# Case study: a 64-residue minibinder against a DUF3293 domain-containing protein

The target is a DUF3293 domain-containing protein from Opitutae bacterium; the sequence shown may be one domain of it.

Target sequence: MNREYFKTIFLIPKIPEFWPVEFAIITANNPMDVKLPDQENDLRNQKLFDKIRDKVFLNIVGSSPDRSHQEHSFALTCSIQEAIQIGEEFEQRAVFYVREGMLKLIECSSSKSQEMGSFEDRLLLG

Starting binder, the first reference: MSKKEKKVLKELRKIKKKYRKLKDEKDVKVEEISTNRWQDVFRVVKESGLSAKERRKIFRKVFR

Structure prediction before any mutation:
Amino acid sequence: MNREYFKTIFLIPKIPEFWPVEFAIITANNPMDVKLPDQENDLRNQKLFDKIRDKVFLNIVGSSPDRSHQEHSFALTCSIQEAIQIGEEFEQRAVFYVREGMLKLIECSSSKSQEMGSFEDRLLLG
Amino acid sequence: MSKKEKKVLKELRKIKKKYRKLKDEKDVKVEEISTNRWQDVFRVVKESGLSAKERRKIFRKVFR
């Protein structure tokens, strides 16, 4: 798994007081880690938004620690299997999943997961 | 289904209907709707007194 995934922080303009027991964080940006122009990534994320617009979701940004690389993403309550299915549909190498405050990275092709520690410790205003 | 579960189910369906109506209104900001819905839903779920398994079951009945 690319080491950059394990450094990810999450940026949100206003931190919600209430969170589900489990949820996924998924983007349509940069399929298979191939960097695309912003306009193309926006179109891809628009398609993901259209798929989930009637679900309960939250806008959130996955970011490098220095904030130089940012991917607009969506937090949504779903099963791990649903998260993998959405990630695969949008050609993502991996998705993030949070259960009881503990963050993990799930590789879509294998369903293998790796623990990343506390989600709250990676959650910043921005 | 328990009395608690039925109450939460009713409240979640009410929230779903509220925000469906708000999406149809002119000049409504989509980001504000999603954030407020997230807050309302997960406040009800957290305050329900239901187990994690029961919360997942009820949530899926409404927002599947």

All structures and binding outcomes described here were computed, and none was measured in a laboratory.

1. The first mutant carried R43Q. R43 sits on helix 2 of the binder, where its side chain lay against F18 of the target. The mutation is predicted to destabilize the complex, so the reference stayed as it was. Q43 still rested on F18, but its neighbors shifted: binder Q39 lost a hydrogen bond to the backbone of target E17, and binder F42 no longer touched target W19. A new salt bridge between binder R20 and target D54 did not make up for this. Glutamine is shorter than arginine and uncharged, which may make it a poorer cover for this edge of the site.

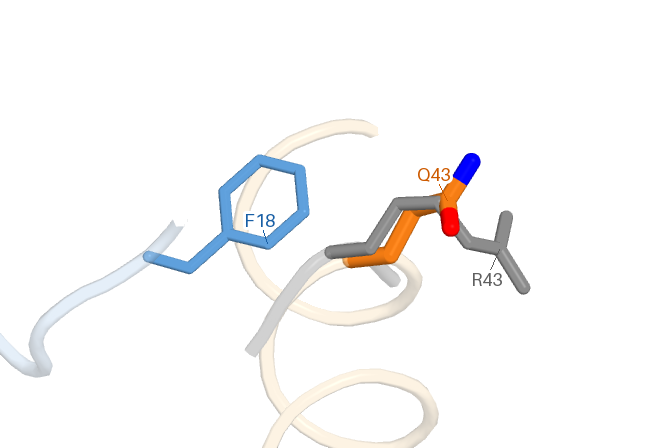
R43Q on helix 2 of the binder, with the old side chain in gray, the new one in orange and target residue F18 in blue. In every panel, a dashed line is a polar contact in that particular model; only those that persist from model to model count as bonds in the text.

2. The next mutant carried W38M, also on helix 2. In the reference, W38 was buried among target residues P16, W19, P20, V56, F57, L58 and A75, and its side chain hydrogen-bonded to the backbone of F18. The mutation is computed to be highly unfavorable, and the reference was kept. The model could no longer place the binder with confidence, so there are no new contacts to read. Methionine is hydrophobic but narrower than tryptophan and cannot replace its hydrogen bond, so it probably fills too little of this pocket.

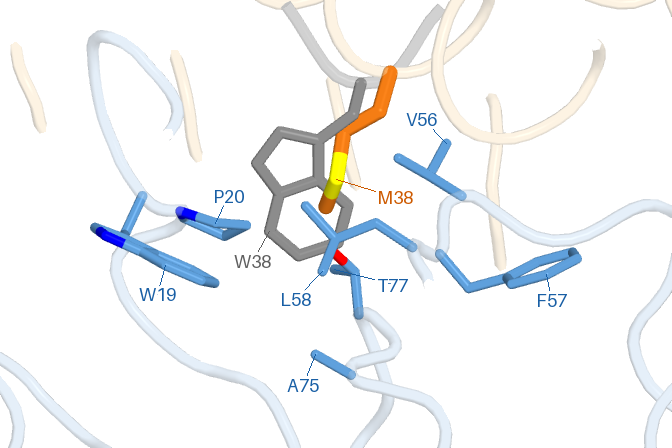
W38M, shown with target residues W19, P20, V56, F57, L58, A75 and T77.

3. F63Y changed a residue on helix 3, near the binder's C-terminus, where F63 packed against V56 of the target. The modelled interaction got plainly stronger, and F63Y was carried into the new reference. Y63 kept the contact with V56. Elsewhere, binder R60 formed a salt bridge with target E82, while binder K23 came close to target R53, a pairing of like charges. The added hydroxyl made no hydrogen bond to the target in the model, so the contacts at this position do not explain the gain.

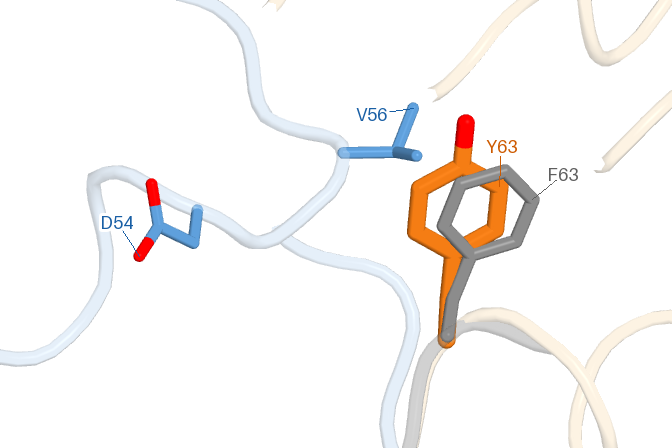
F63Y on helix 3, shown with target residues D54 and V56.

4. Three mutations were made together: R43P, R60F and Y63F. In the reference, R43 lay on target F18, R60 formed a salt bridge with E82, and Y63 packed on V56. The triple mutant is predicted to destabilize the complex severely, and none of its mutations was kept. P43 still touched F18, F60 moved onto target residues E22 and C78, and F63 stayed on V56. Binder S34 lost its contact with F57, and W38 lost its hydrogen bond to the backbone of F18. Proline tends to disrupt a helix, which makes R43P a natural suspect, but this mutant cannot separate its effect from the lost charge at position 60 or the lost hydroxyl at position 63.

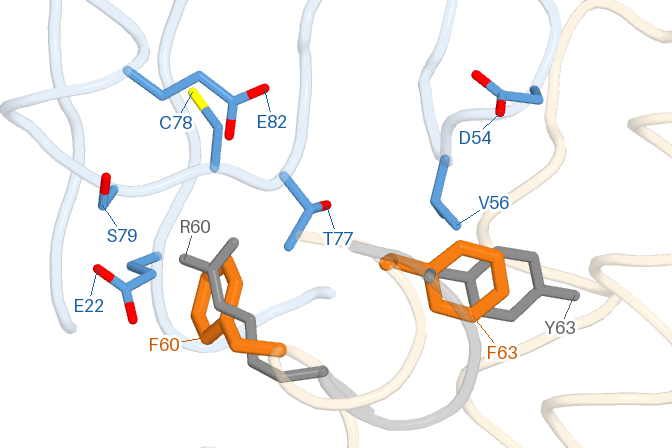
R60F and Y63F on helix 3, shown with target residues E22, D54, V56, T77, C78, S79 and E82.

5. W38Y returned to the central position of helix 2. In the reference, W38 packed on target residues P16, W19, P20, F23, V56, F57, L58 and A75 and hydrogen-bonded to the backbone of F18. The mutation is computed to be strongly unfavorable, and the reference stood. Again the model gave no placement it could trust, so no new contacts can be described. Tyrosine is aromatic and can form hydrogen bonds, yet it is smaller than tryptophan, which suggests that the full size of the indole matters here.

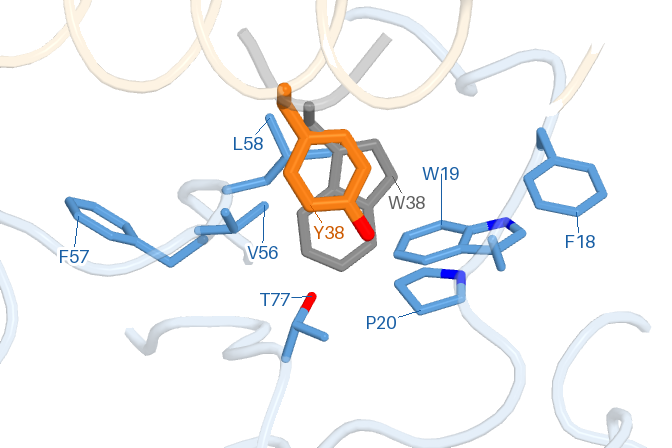
W38Y, shown with target residues F18, W19, P20, V56, F57, L58 and T77.

6. R43N changed the helix 2 arginine that rested on target F18. This mutant is predicted to destabilize the complex, and R43 remained in the reference. N43 still met F18. Around it, binder R37 gained a hydrogen bond to the backbone of R53 and F42 reached T77, but W38 lost F23, and Q39 lost both its contact with P16 and its hydrogen bond to the backbone of F18. Asparagine, like glutamine, is shorter than arginine and has no charge, which may account for the weaker result.

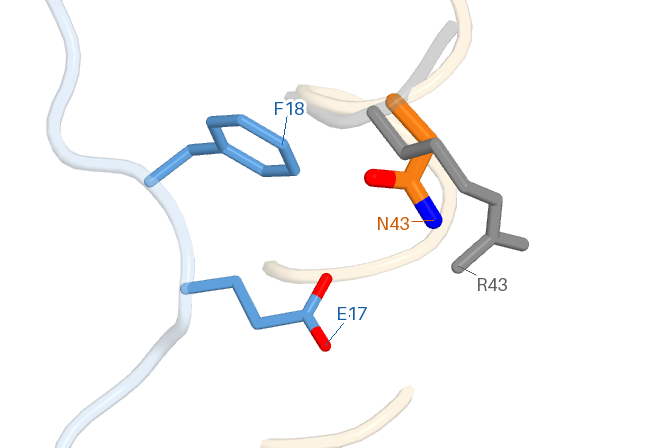
R43N, shown with target residues E17 and F18.

7. T35F affected a helix 2 residue whose small side chain touched only L58 of the target. The complex is predicted to be plainly stabilized, and the mutant became the new reference. F35 kept L58 and spread over K14, I15 and P16, while binder R37 gained a hydrogen bond to the backbone of target R53. The likely reason is size: a large aromatic ring covers a hydrophobic patch that threonine left mostly open.

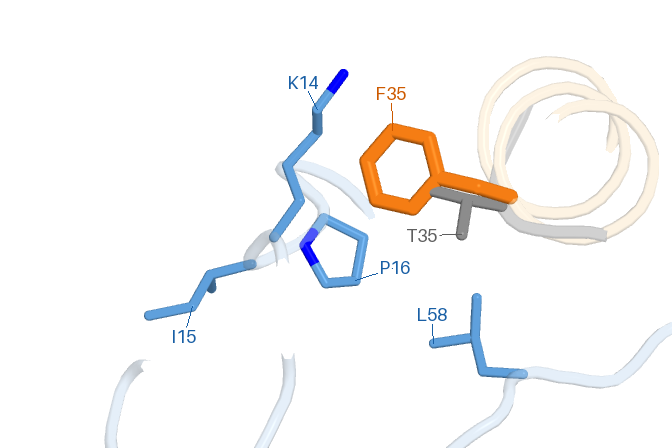
T35F, shown with target residues K14, I15, P16 and L58.

8. Here K23M, F42M and R56L were combined. K23, on helix 1, formed a salt bridge with target D54 but sat near the like charge of R53. F42, on helix 2, packed on F18, W19, P20 and V56, and R56, on helix 3, formed a salt bridge with E22. Together the mutations are computed to be favorable, by a plain margin, and all three entered the reference. M23 now packed on F49, M42 on F18 and P20, and L56 on V21 and E22. Binder D24 also formed a salt bridge with R53. Exchanging two charged residues for hydrophobic ones may suit the surface around F49 and V21, but the gain belongs to the set and cannot be divided among its members.

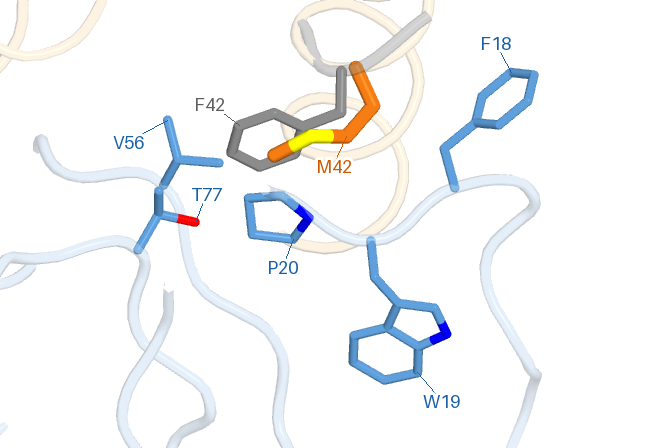
F42M, shown with target residues F18, W19, P20, V56 and T77.

9. Q39E altered a helix 2 residue that packed on target P16 and hydrogen-bonded through its side chain to the backbone of E17. The modelled interaction was essentially unchanged, and Q39 was retained. E39 preserved both contacts but brought its negative charge close to that of E17. The retained contacts may offset any repulsion.

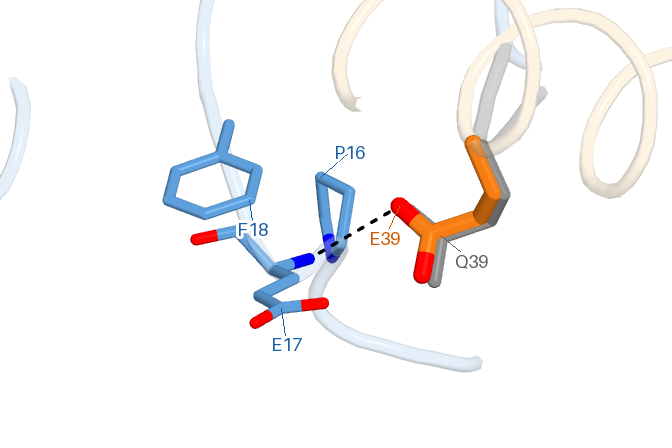
Q39E, shown with target residues P16, E17 and F18.

10. S34Y placed a large side chain on helix 2 where serine had touched target F57. The mutant is predicted to destabilize the complex by a wide margin, and S34 stayed. Y34 packed on both F49 and F57, yet binder V30 lost F49, R20 lost D54, and the salt bridge between binder D24 and target R53 disappeared. The tyrosine is probably too bulky for this spot and displaces its neighbors.

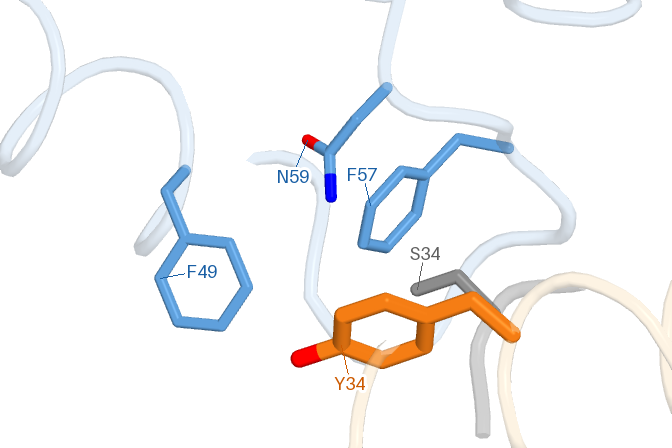
S34Y, shown with target residues F49, F57 and N59.

11. F35Y added a hydroxyl to the helix 2 ring that packed on target residues K14, I15, P16 and L58. The computed effect was close to nil, and F35 was kept. Y35 held K14, P16 and L58 but lost I15. The shared aromatic ring probably supplies most of what this position offers.

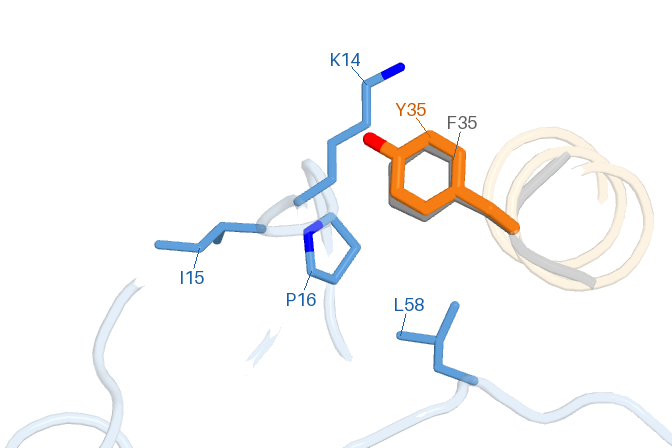
F35Y, shown with target residues K14, I15, P16 and L58.

12. M42L exchanged one hydrophobic side chain for another on helix 2, where M42 packed on target F18 and P20. No meaningful change is predicted, and M42 remained. L42 kept both contacts and added W19, while binder W38 touched A75 and R43 touched F18. Leucine and methionine are similar in size and polarity, which fits the neutral result.

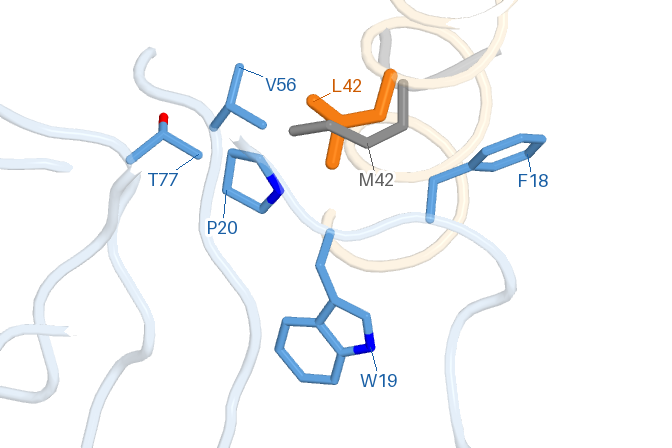
M42L, shown with target residues F18, W19, P20, V56 and T77.

13. F59M, Y63F and R64G were made together at the C-terminal end of the binder. F59 packed on target V56 and T77, Y63 packed on V56, and R64 was only marginally in contact with K55. The combined mutant is computed to be about as favorable as the reference, which was left unchanged. M59 and F63 kept their partners, F63 also formed a hydrogen bond from its own backbone to K55, and G64 lay at the margin near K55 and E82. Preserved hydrophobic contacts may explain the result, although opposing effects within the set could be hidden.

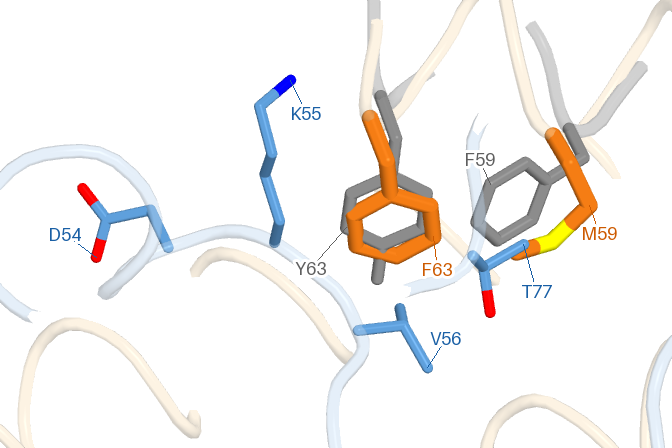
Y63F and F59M on helix 3, shown with target residues D54, K55, V56 and T77.

14. M42P put proline into helix 2 in place of the methionine on target F18 and P20. The modelled interaction got weaker, and M42 was kept. P42 touched F18, W19 and P20, so local contact was not lost. However, binder W38 lost its hydrogen bond to the backbone of F18, R20 lost D54, and E31 lost N59. Proline fits poorly within a helix, and a disturbed helix is the likely cause.

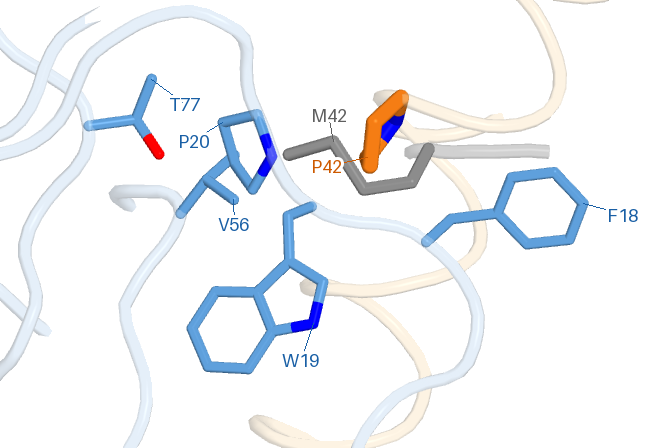
M42P, shown with target residues F18, W19, P20, V56 and T77.

15. R37Q replaced a helix 2 arginine whose side chain hydrogen-bonded to the backbone of target R53 and K55. The mutation is computed to be unfavorable, and R37 stayed in the reference. Q37 packed on V56 but made neither hydrogen bond. Glutamine is polar but shorter, so it may not reach the backbone that arginine reaches.

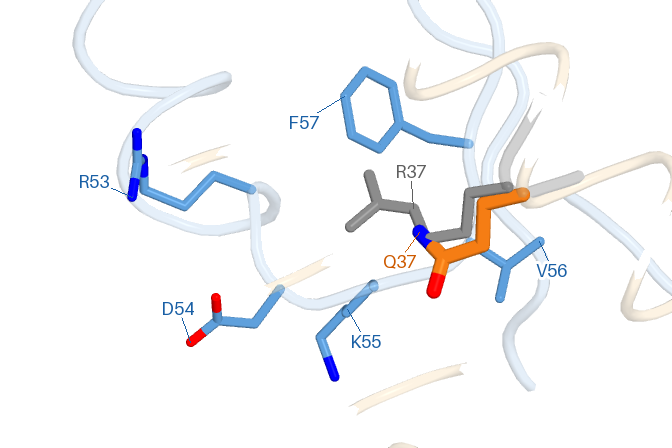
R37Q, shown with target residues R53, D54, K55, V56 and F57.

16. A52L enlarged a small helix 3 residue that packed on target V21. The prediction barely moved, and A52 was retained. L52 still packed on V21 and gained no other partner, which may be why its extra bulk brought no benefit.

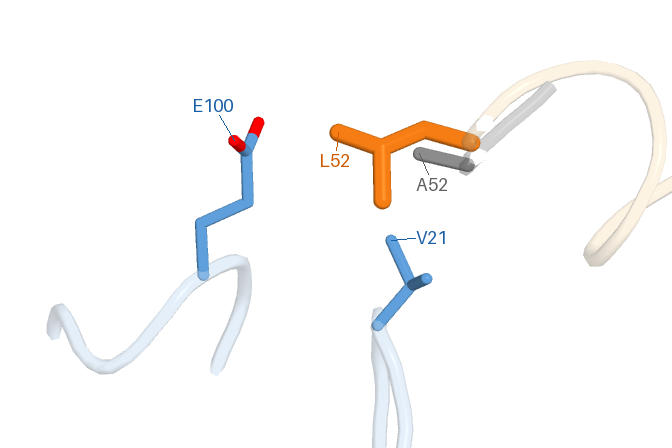
A52L, shown with target residues V21 and E100.

The best design overall is therefore the reference carrying F63Y, T35F, K23M, F42M and R56L. Its complex is predicted to be far more stable than that of the starting binder.

Final binder: MSKKEKKVLKELRKIKKKYRKLMDEKDVKVEEISFNRWQDVMRVVKESGLSAKERLKIFRKVYR

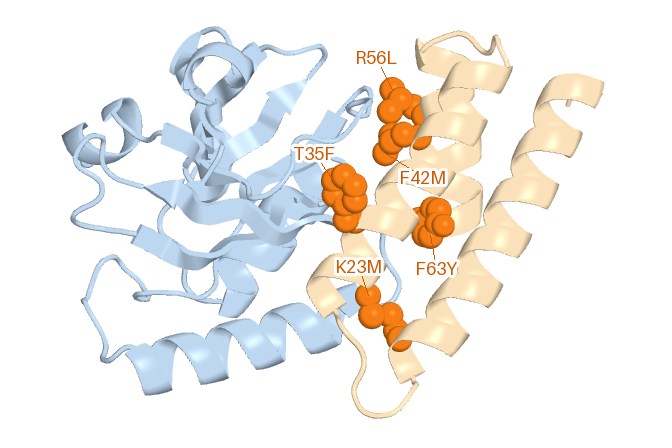
The whole final complex, with the target in pale blue, the binder in pale orange and the side chains that differ from the starting binder as orange spheres.

What this target wants, as far as the predictions show, is a helix 2 that presents a broad hydrophobic face with a few well-placed polar groups. Position 38 carries the center and favors tryptophan; neither methionine nor tyrosine sufficed. Position 35 favors a large aromatic ring over K14, P16 and L58, with or without a hydroxyl. Position 34 should stay small, since tyrosine was strongly disfavored. Position 37 favors arginine for the backbone of R53 and K55, and position 43 favors arginine over glutamine or asparagine beside F18. Position 39 accepts glutamine or glutamate. Position 42 accepts methionine or leucine, but proline is best avoided there.

On helices 1 and 3, the evidence is softer. Methionine at 23 and leucine at 56 were favored only as part of a set. Tyrosine at 63 helped when tested alone, yet phenylalanine there was neutral in a later combination, so its value is uncertain. Position 59 probably needs a hydrophobic side chain against V56 and T77, and position 52 accepts alanine or leucine beside V21.